Engineer: The target is a DUF1902 domain-containing protein from Alcaligenaceae.

Target sequence: MYRVGLPFWKQVARAGLRVSFRVDVSYDKEAQVYLATSPDLKGFIVEAASMDELAREANEVVCMLMETKLHSSKAKAEPIYHHIGAAVASA

Starting minibinder sequence: HHPPKIININGYPIPGYKLSKKNREYIEEIIKEMKKEEIIQLIIDLILLIILFFYFVKKNGISKEVLKIFLILFLDMLKDIIDNQ

Backbone model:
């Protein structure tokens, strides 16, 4: 899969090819929430009380960001989760 | 009353729970920097497209199909620059 932020990634996504982006997941003990951010997809920020909720919120945010950046509702971007001090949901 | 989960600010989806009055100015500044970085990347991609086009034409000659593909991509990237406002 072609990574978001590489040259022509928007054109690749608009052509119907799958694109991916890295997601850094951590747990904030003080706020008791999981936090997901991305070094690739700028503006991707999600907080949720559980990993299941995080994944659902992440899907909504990805869809909105793709519509904003690509002016299209049909592009698919796949998150690739990386763990920073928090558990990542396996299901 | 349930706050909105995601609010769009200057084309960016922001989680509603982060939009305290104190955070709004900070978030808007971060979005400005993200848009600036996106514009720079778009300009670099446009320059690269032009270089690849001339290289391809020099090697393989020009045709109606090649020109059409270049124009589609060029206009697509130009629209991205315009819409990044």

Analyst: All structures and binding effects here are computed estimates that would need confirming by experiment.

Engineer: Could L73Q, in the binder's second helix, weaken the interaction with the target?

Analyst: Yes, it likely weakens it. Leu73 rests against the target's Gln11, which the more polar glutamine only grazes. Nearby, the binder's Asp76 loses its hydrogen bond to that residue and its packing against the target's Arg14, so the change may loosen the whole patch.

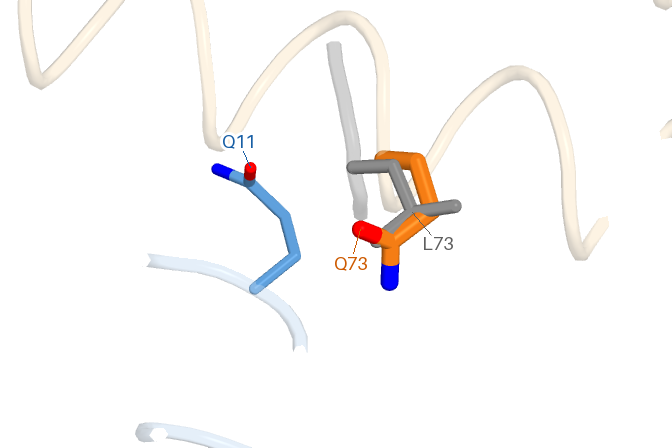
L73Q beside the target's Gln11, with the old side chain gray, the new one orange and target residues blue. In every panel, a dashed line is a polar contact in that particular model; only those that persist from model to model count as bonds in the text.

Engineer: Will D76S, one turn along, let the binder engage the target more strongly?

Analyst: No, less strongly, by the prediction. Asp76 hydrogen-bonds to the target's Gln11 and makes a salt bridge with its Arg14. Serine hydrogen-bonds to both, but it is neutral, and losing the charge pair may be the cost in this sequence.

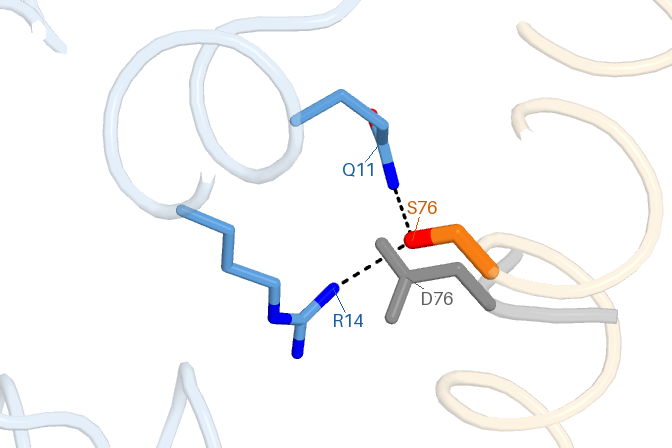
D76S with the target's Gln11 and Arg14.

Engineer: Judge the Q41E variant, in the first helix: does binding drop?

Analyst: No, predicted binding climbs. Gln41 only brushes the target's Gly5 and Pro7, and glutamate makes no lasting contact. The binder's Lys5 even loses a salt bridge to the target's Glu57, so the contacts don't explain the gain. Q41E becomes part of the parent sequence, the best design so far.

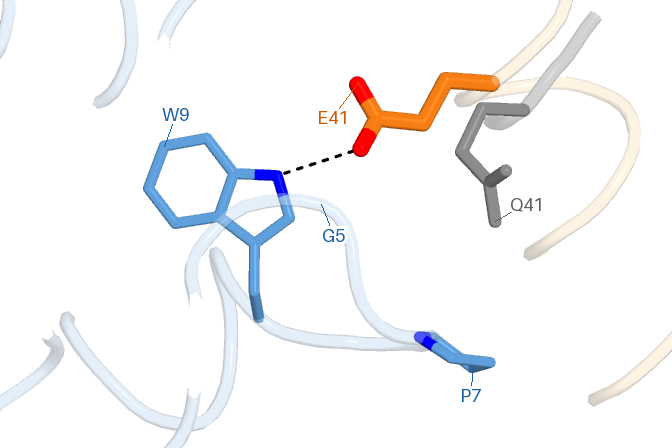
Q41E near the target's Gly5, Pro7 and Trp9.

Engineer: Could E37Q, in the same helix, weaken the interaction?

Analyst: Yes, it is expected to. Glu37 forms a salt bridge with Lys42 in a target loop. Glutamine has nearly the same shape and still lies against the lysine, which suggests that the negative charge is what matters.

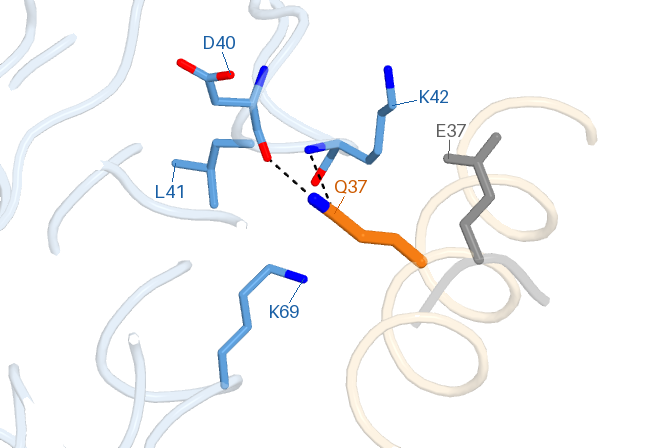
E37Q with the target's Asp40, Leu41, Lys42 and Lys69.

Engineer: Will E38K, next door, make the binder engage more strongly?

Analyst: No, less strongly in the model. In the parent sequence, Glu38 pairs with the target's Lys10 and Lys69. Lysine removes those salt bridges and puts a positive charge near Lys69. The binder's Tyr12 and Pro13 pick up contacts, but apparently too little to compensate.

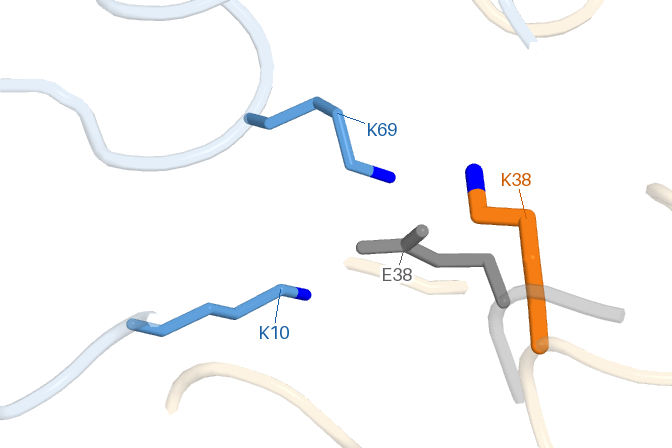
E38K with the target's Lys10 and Lys69.

Engineer: Take D45F, further along the first helix: does binding drop?

Analyst: Yes, the predicted drop is large. Asp45 sits against the target's Pro7 and Phe8 and hydrogen-bonds to the backbone of Phe8. Phenylalanine touches the target's Leu6 and Pro7 instead and cannot make that bond. Although the surroundings are greasy, this spot seems to need a polar partner for the backbone.

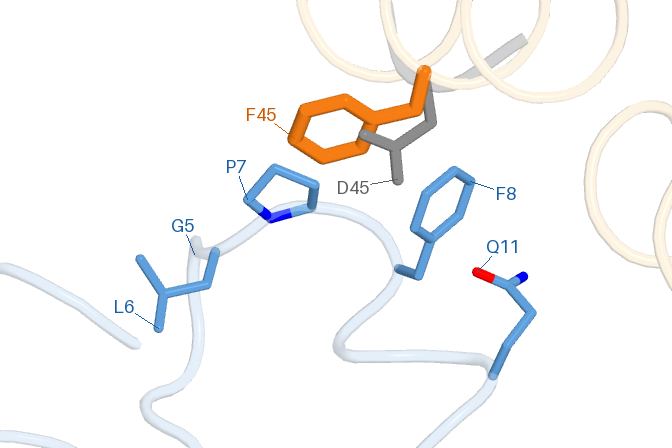
D45F with the target's Gly5, Leu6, Pro7, Phe8 and Gln11.

Engineer: Could M77Q, in the second helix, weaken the interaction?

Analyst: Yes, it likely does. Met77 lies against the target's Phe8 and Gln11. Glutamine gains a hydrogen bond to Gln11 but leaves the aromatic ring, and the binder's Asp76 stops packing against the target's Arg14. The new bond seems a poor trade for hydrophobic contact.

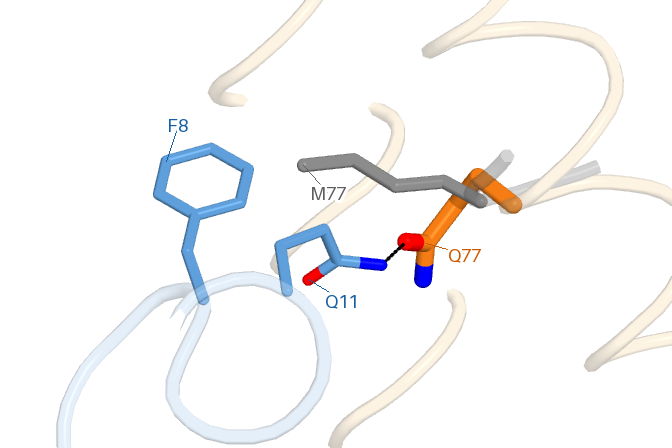
M77Q with the target's Phe8 and Gln11.

Engineer: Will M34W, in the first helix, let the binder engage more strongly?

Analyst: Yes, more strongly, according to the prediction. Met34 touches the target's Lys42 and Gly43. Tryptophan keeps those contacts and reaches Ile45 on a target strand, so its broad ring probably buries more nonpolar surface. Elsewhere, the binder's Lys79 gains a hydrogen bond to the target's His71. M34W joins Q41E in the parent sequence.

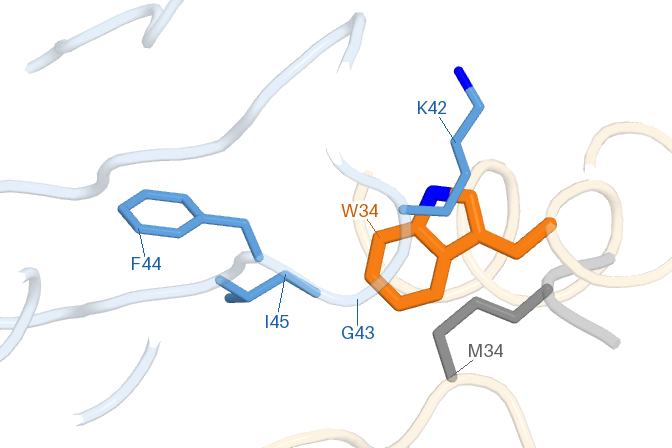
M34W with the target's Lys42, Gly43, Phe44 and Ile45.

Engineer: Judge H2M, in the binder's N-terminal loop: does binding drop?

Analyst: Yes, computed binding drops. His2 makes only glancing contact with the target's Glu47, and methionine finds no stable partner. The bond between the binder's Lys79 and the target's His71 also goes, but these small changes offer no clear explanation.

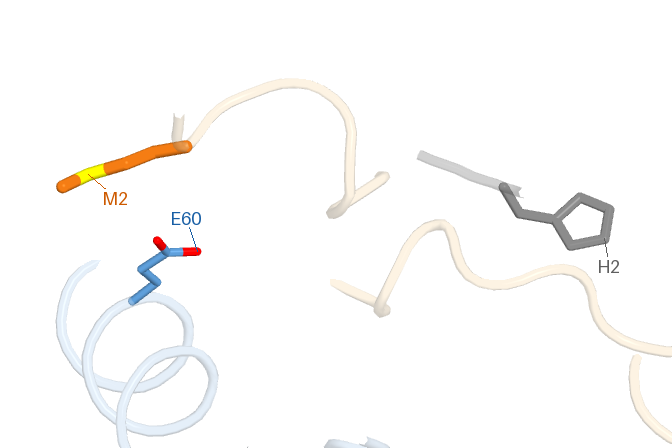
H2M near the target's Glu60, with the old binder laid onto the new pose.

Engineer: Could D80R, in the second helix, weaken the interaction?

Analyst: Yes, it likely weakens it greatly. Asp80 forms a salt bridge with the target's Arg14. The variant cannot be placed reliably on the target, so its contacts are unknown. A plausible cause is that a long, positive side chain turns attraction to Arg14 into repulsion.

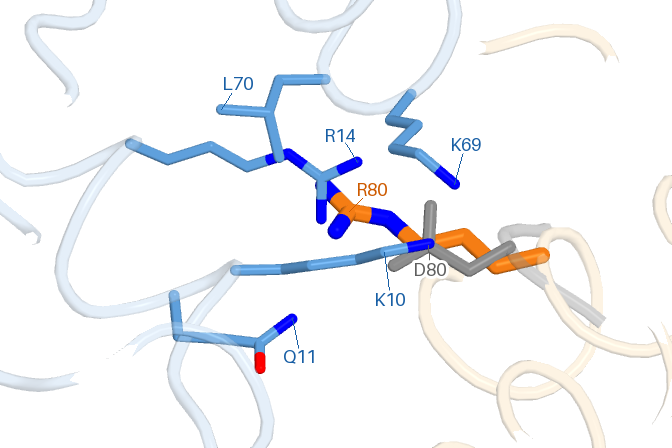
D80R laid onto the earlier design's pose, with the target's Lys10, Gln11, Arg14, Lys69 and Leu70.

Engineer: Will W34S let the binder engage more strongly?

Analyst: No, it should engage less strongly. Serine touches the target's Lys42 but cannot reach Gly43 or Ile45 as tryptophan does. A new hydrogen bond from the binder's Asn23 to the target's Glu47 doesn't rescue it. Both serine and methionine trail tryptophan, which suggests this site rewards broad nonpolar coverage.

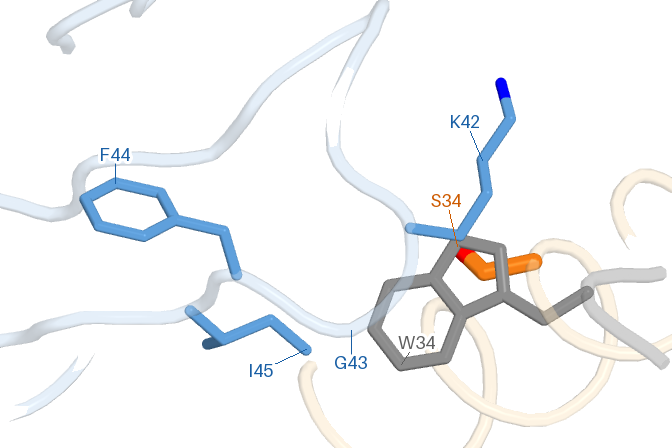
W34S with the target's Lys42, Gly43, Phe44 and Ile45.

Engineer: Consider I30Q, a turn earlier in that helix: does binding drop?

Analyst: No, it holds steady in the prediction. Ile30 leans on the target's Thr37, and glutamine gives that up without finding another partner, so the contact appears dispensable. With no gain, the parent sequence keeps isoleucine.

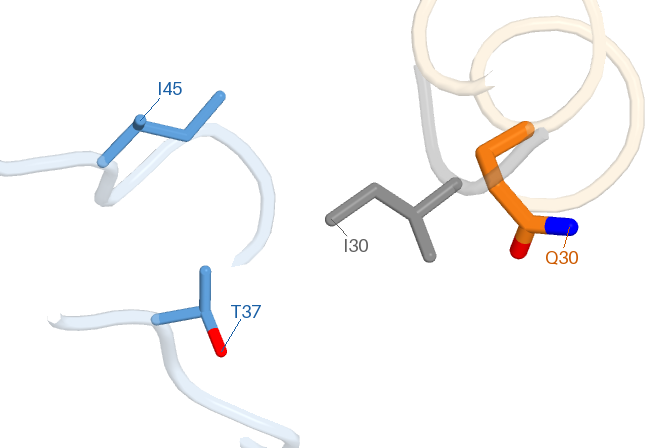
I30Q with the target's Thr37 and Ile45.

Engineer: Could N8D, in the N-terminal loop, weaken the interaction?

Analyst: Unlikely; it should stay similar. Neither asparagine nor aspartate keeps in touch with the target here, so the added charge has no obvious partner. The binder's Ile6 slips off the target's Met64 at no apparent cost. The parent sequence is unchanged.

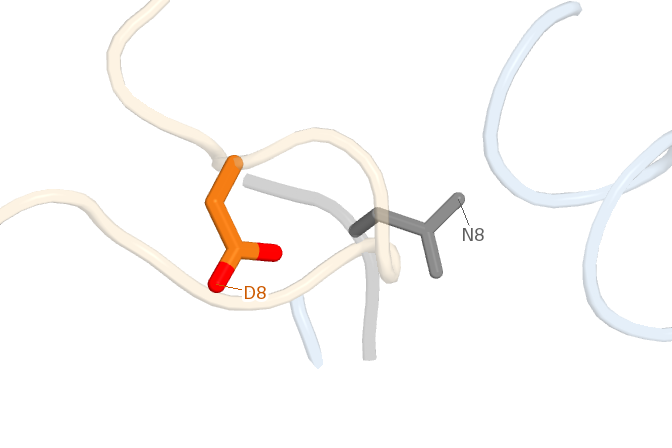
N8D with the old binder laid onto the new pose and no target residue close enough to draw.

Engineer: Will K79E, in the second helix, make the binder engage more strongly?

Analyst: No, about as strongly, as modelled. Lys79 hydrogen-bonds to the target's His71, while glutamate has no persistent contact. That bond seems to contribute little, since even a charge reversal is tolerated. Lysine stays.

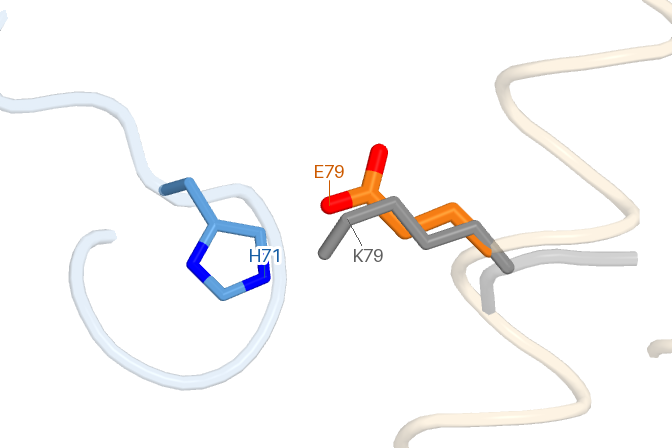
K79E with the target's His71.

Engineer: Judge D45T: does binding drop?

Analyst: Yes, it is predicted to drop. Threonine still touches the target's Phe8 but loses the backbone hydrogen bond and the Pro7 contact. The binder shifts, and gains elsewhere, including a salt bridge from its Lys18 to the target's Glu47, don't make up the loss. Phenylalanine also lacks the backbone bond, so that bond probably helps anchor the pose.

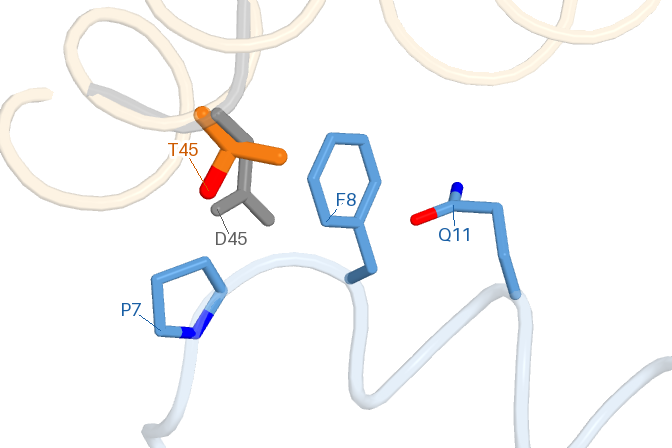
D45T with the target's Pro7, Phe8 and Gln11.

Engineer: Could D76S weaken the interaction now that the parent sequence carries Q41E+M34W?

Analyst: Unlikely; this time it should stay similar. Serine again gives up the salt bridge, and now only skims the target's Gln11 and Arg14. The contacts don't explain why it is tolerated, though the improved parent sequence may depend less on this position. Asp76 is retained.

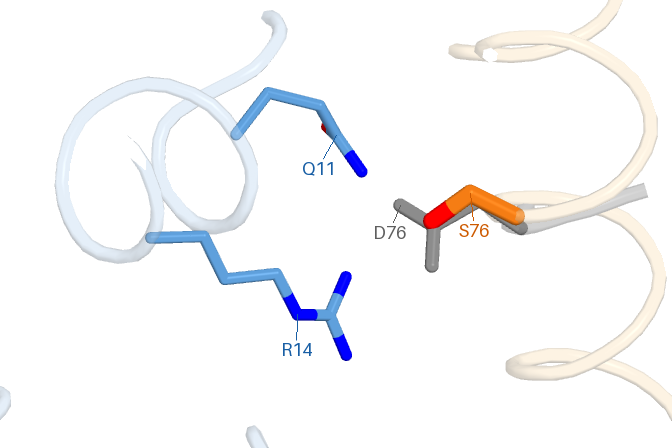
D76S in the updated parent sequence, with the target's Gln11 and Arg14.

Engineer: Will M77I let the binder engage more strongly?

Analyst: Yes, stronger engagement is predicted. Isoleucine drops methionine's contact with the target's Gln11 but stays on Phe8, the reverse of what glutamine does. That points to the aromatic ring as the partner that matters. A less flexible hydrophobic side chain may suit it better, though no new contact accounts for the gain. M77I enters the parent sequence.

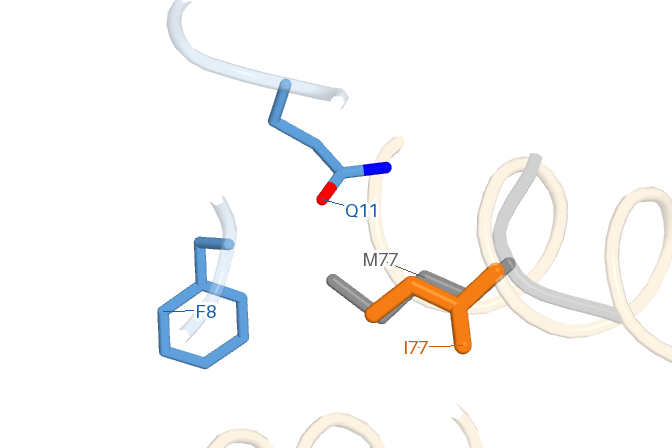
M77I with the target's Phe8 and Gln11.

Engineer: Take L52D, in the first helix: does binding drop?

Analyst: Yes, it drops in the model. Leu52 is among the hydrophobic side chains around the target's Phe8. The shorter, charged aspartate hardly reaches the ring and is probably ill suited to that nonpolar setting. The binder's Tyr17 also comes off the target's Glu47.

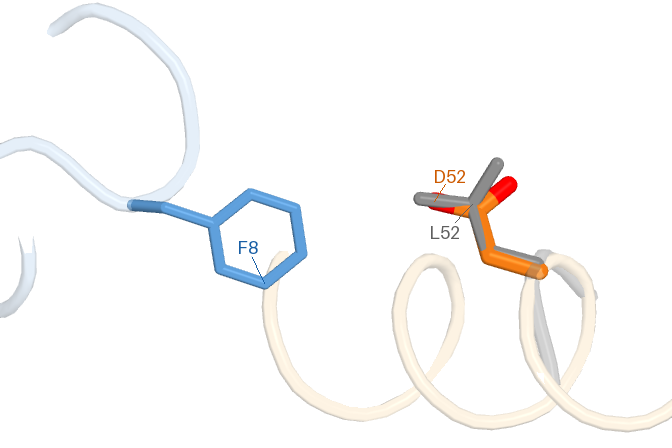
L52D with the target's Phe8.

Engineer: Could K21E, early in the first helix, weaken the interaction?

Analyst: Unlikely; predicted binding stays similar. Lys21 has no regular partner on the target, and glutamate only just reaches the target's Glu30, probably too remotely for the like charges to matter. The parent sequence keeps lysine.

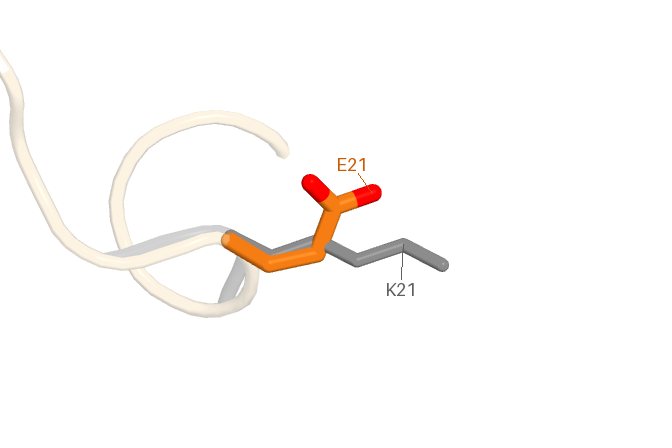
K21E, with no target residue close enough to draw.

Engineer: Which design comes out best overall?

Analyst: The one carrying M34W+Q41E+M77I. It is predicted to bind far better than the starting design, with a confidently modelled interface.

Final sequence: HHPPKIININGYPIPGYKLSKKNREYIEEIIKEWKKEEIIELIIDLILLIILFFYFVKKNGISKEVLKIFLILFLDILKDIIDNQ

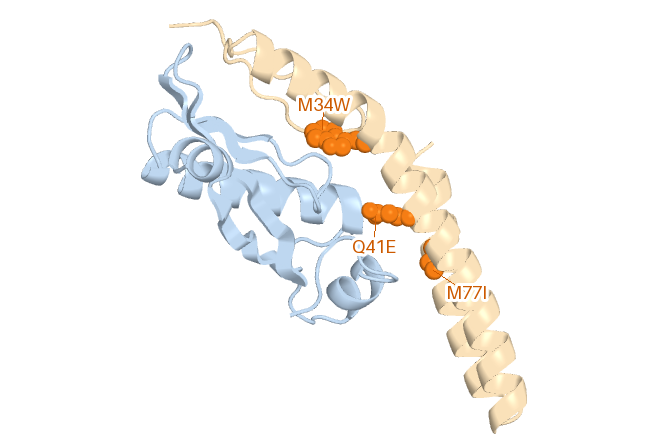
The final complex, with the target pale blue, the binder pale orange and side chains that differ from the start as orange spheres.

Engineer: What does this target want from a binder?

Analyst: The predictions favor a hydrophobic cradle for the target's Phe8, built from the binder's Leu48, Leu49, Leu52 and Ile77, with Asp45 bonding to the Phe8 backbone. They also favor a large nonpolar side chain at binder position 34, where tryptophan spans the target's Lys42, Gly43 and Ile45. The binder's loop residues Tyr12, Pro13, Pro15 and Tyr17 add packing, though no variant tests them.

The target's positive side chains call for acidic partners: the binder's Glu37 for Lys42, Glu38 for Lys10 and Lys69, and Asp80 for Arg14. The binder's Asp76 also pairs with Arg14, but its value depends on the rest of the sequence. Glutamate is preferred at binder position 41 for reasons the contacts don't reveal, while positions 8, 21, 30 and 79 tolerate the substitutions tried.

The changes the predictions disfavor most are arginine at binder position 80 and phenylalanine at 45. They also advise against removing or reversing the charge at 37 or 38, shrinking Trp34, putting threonine at 45 or methionine at 2, and placing polar side chains at 52, 73 or 77.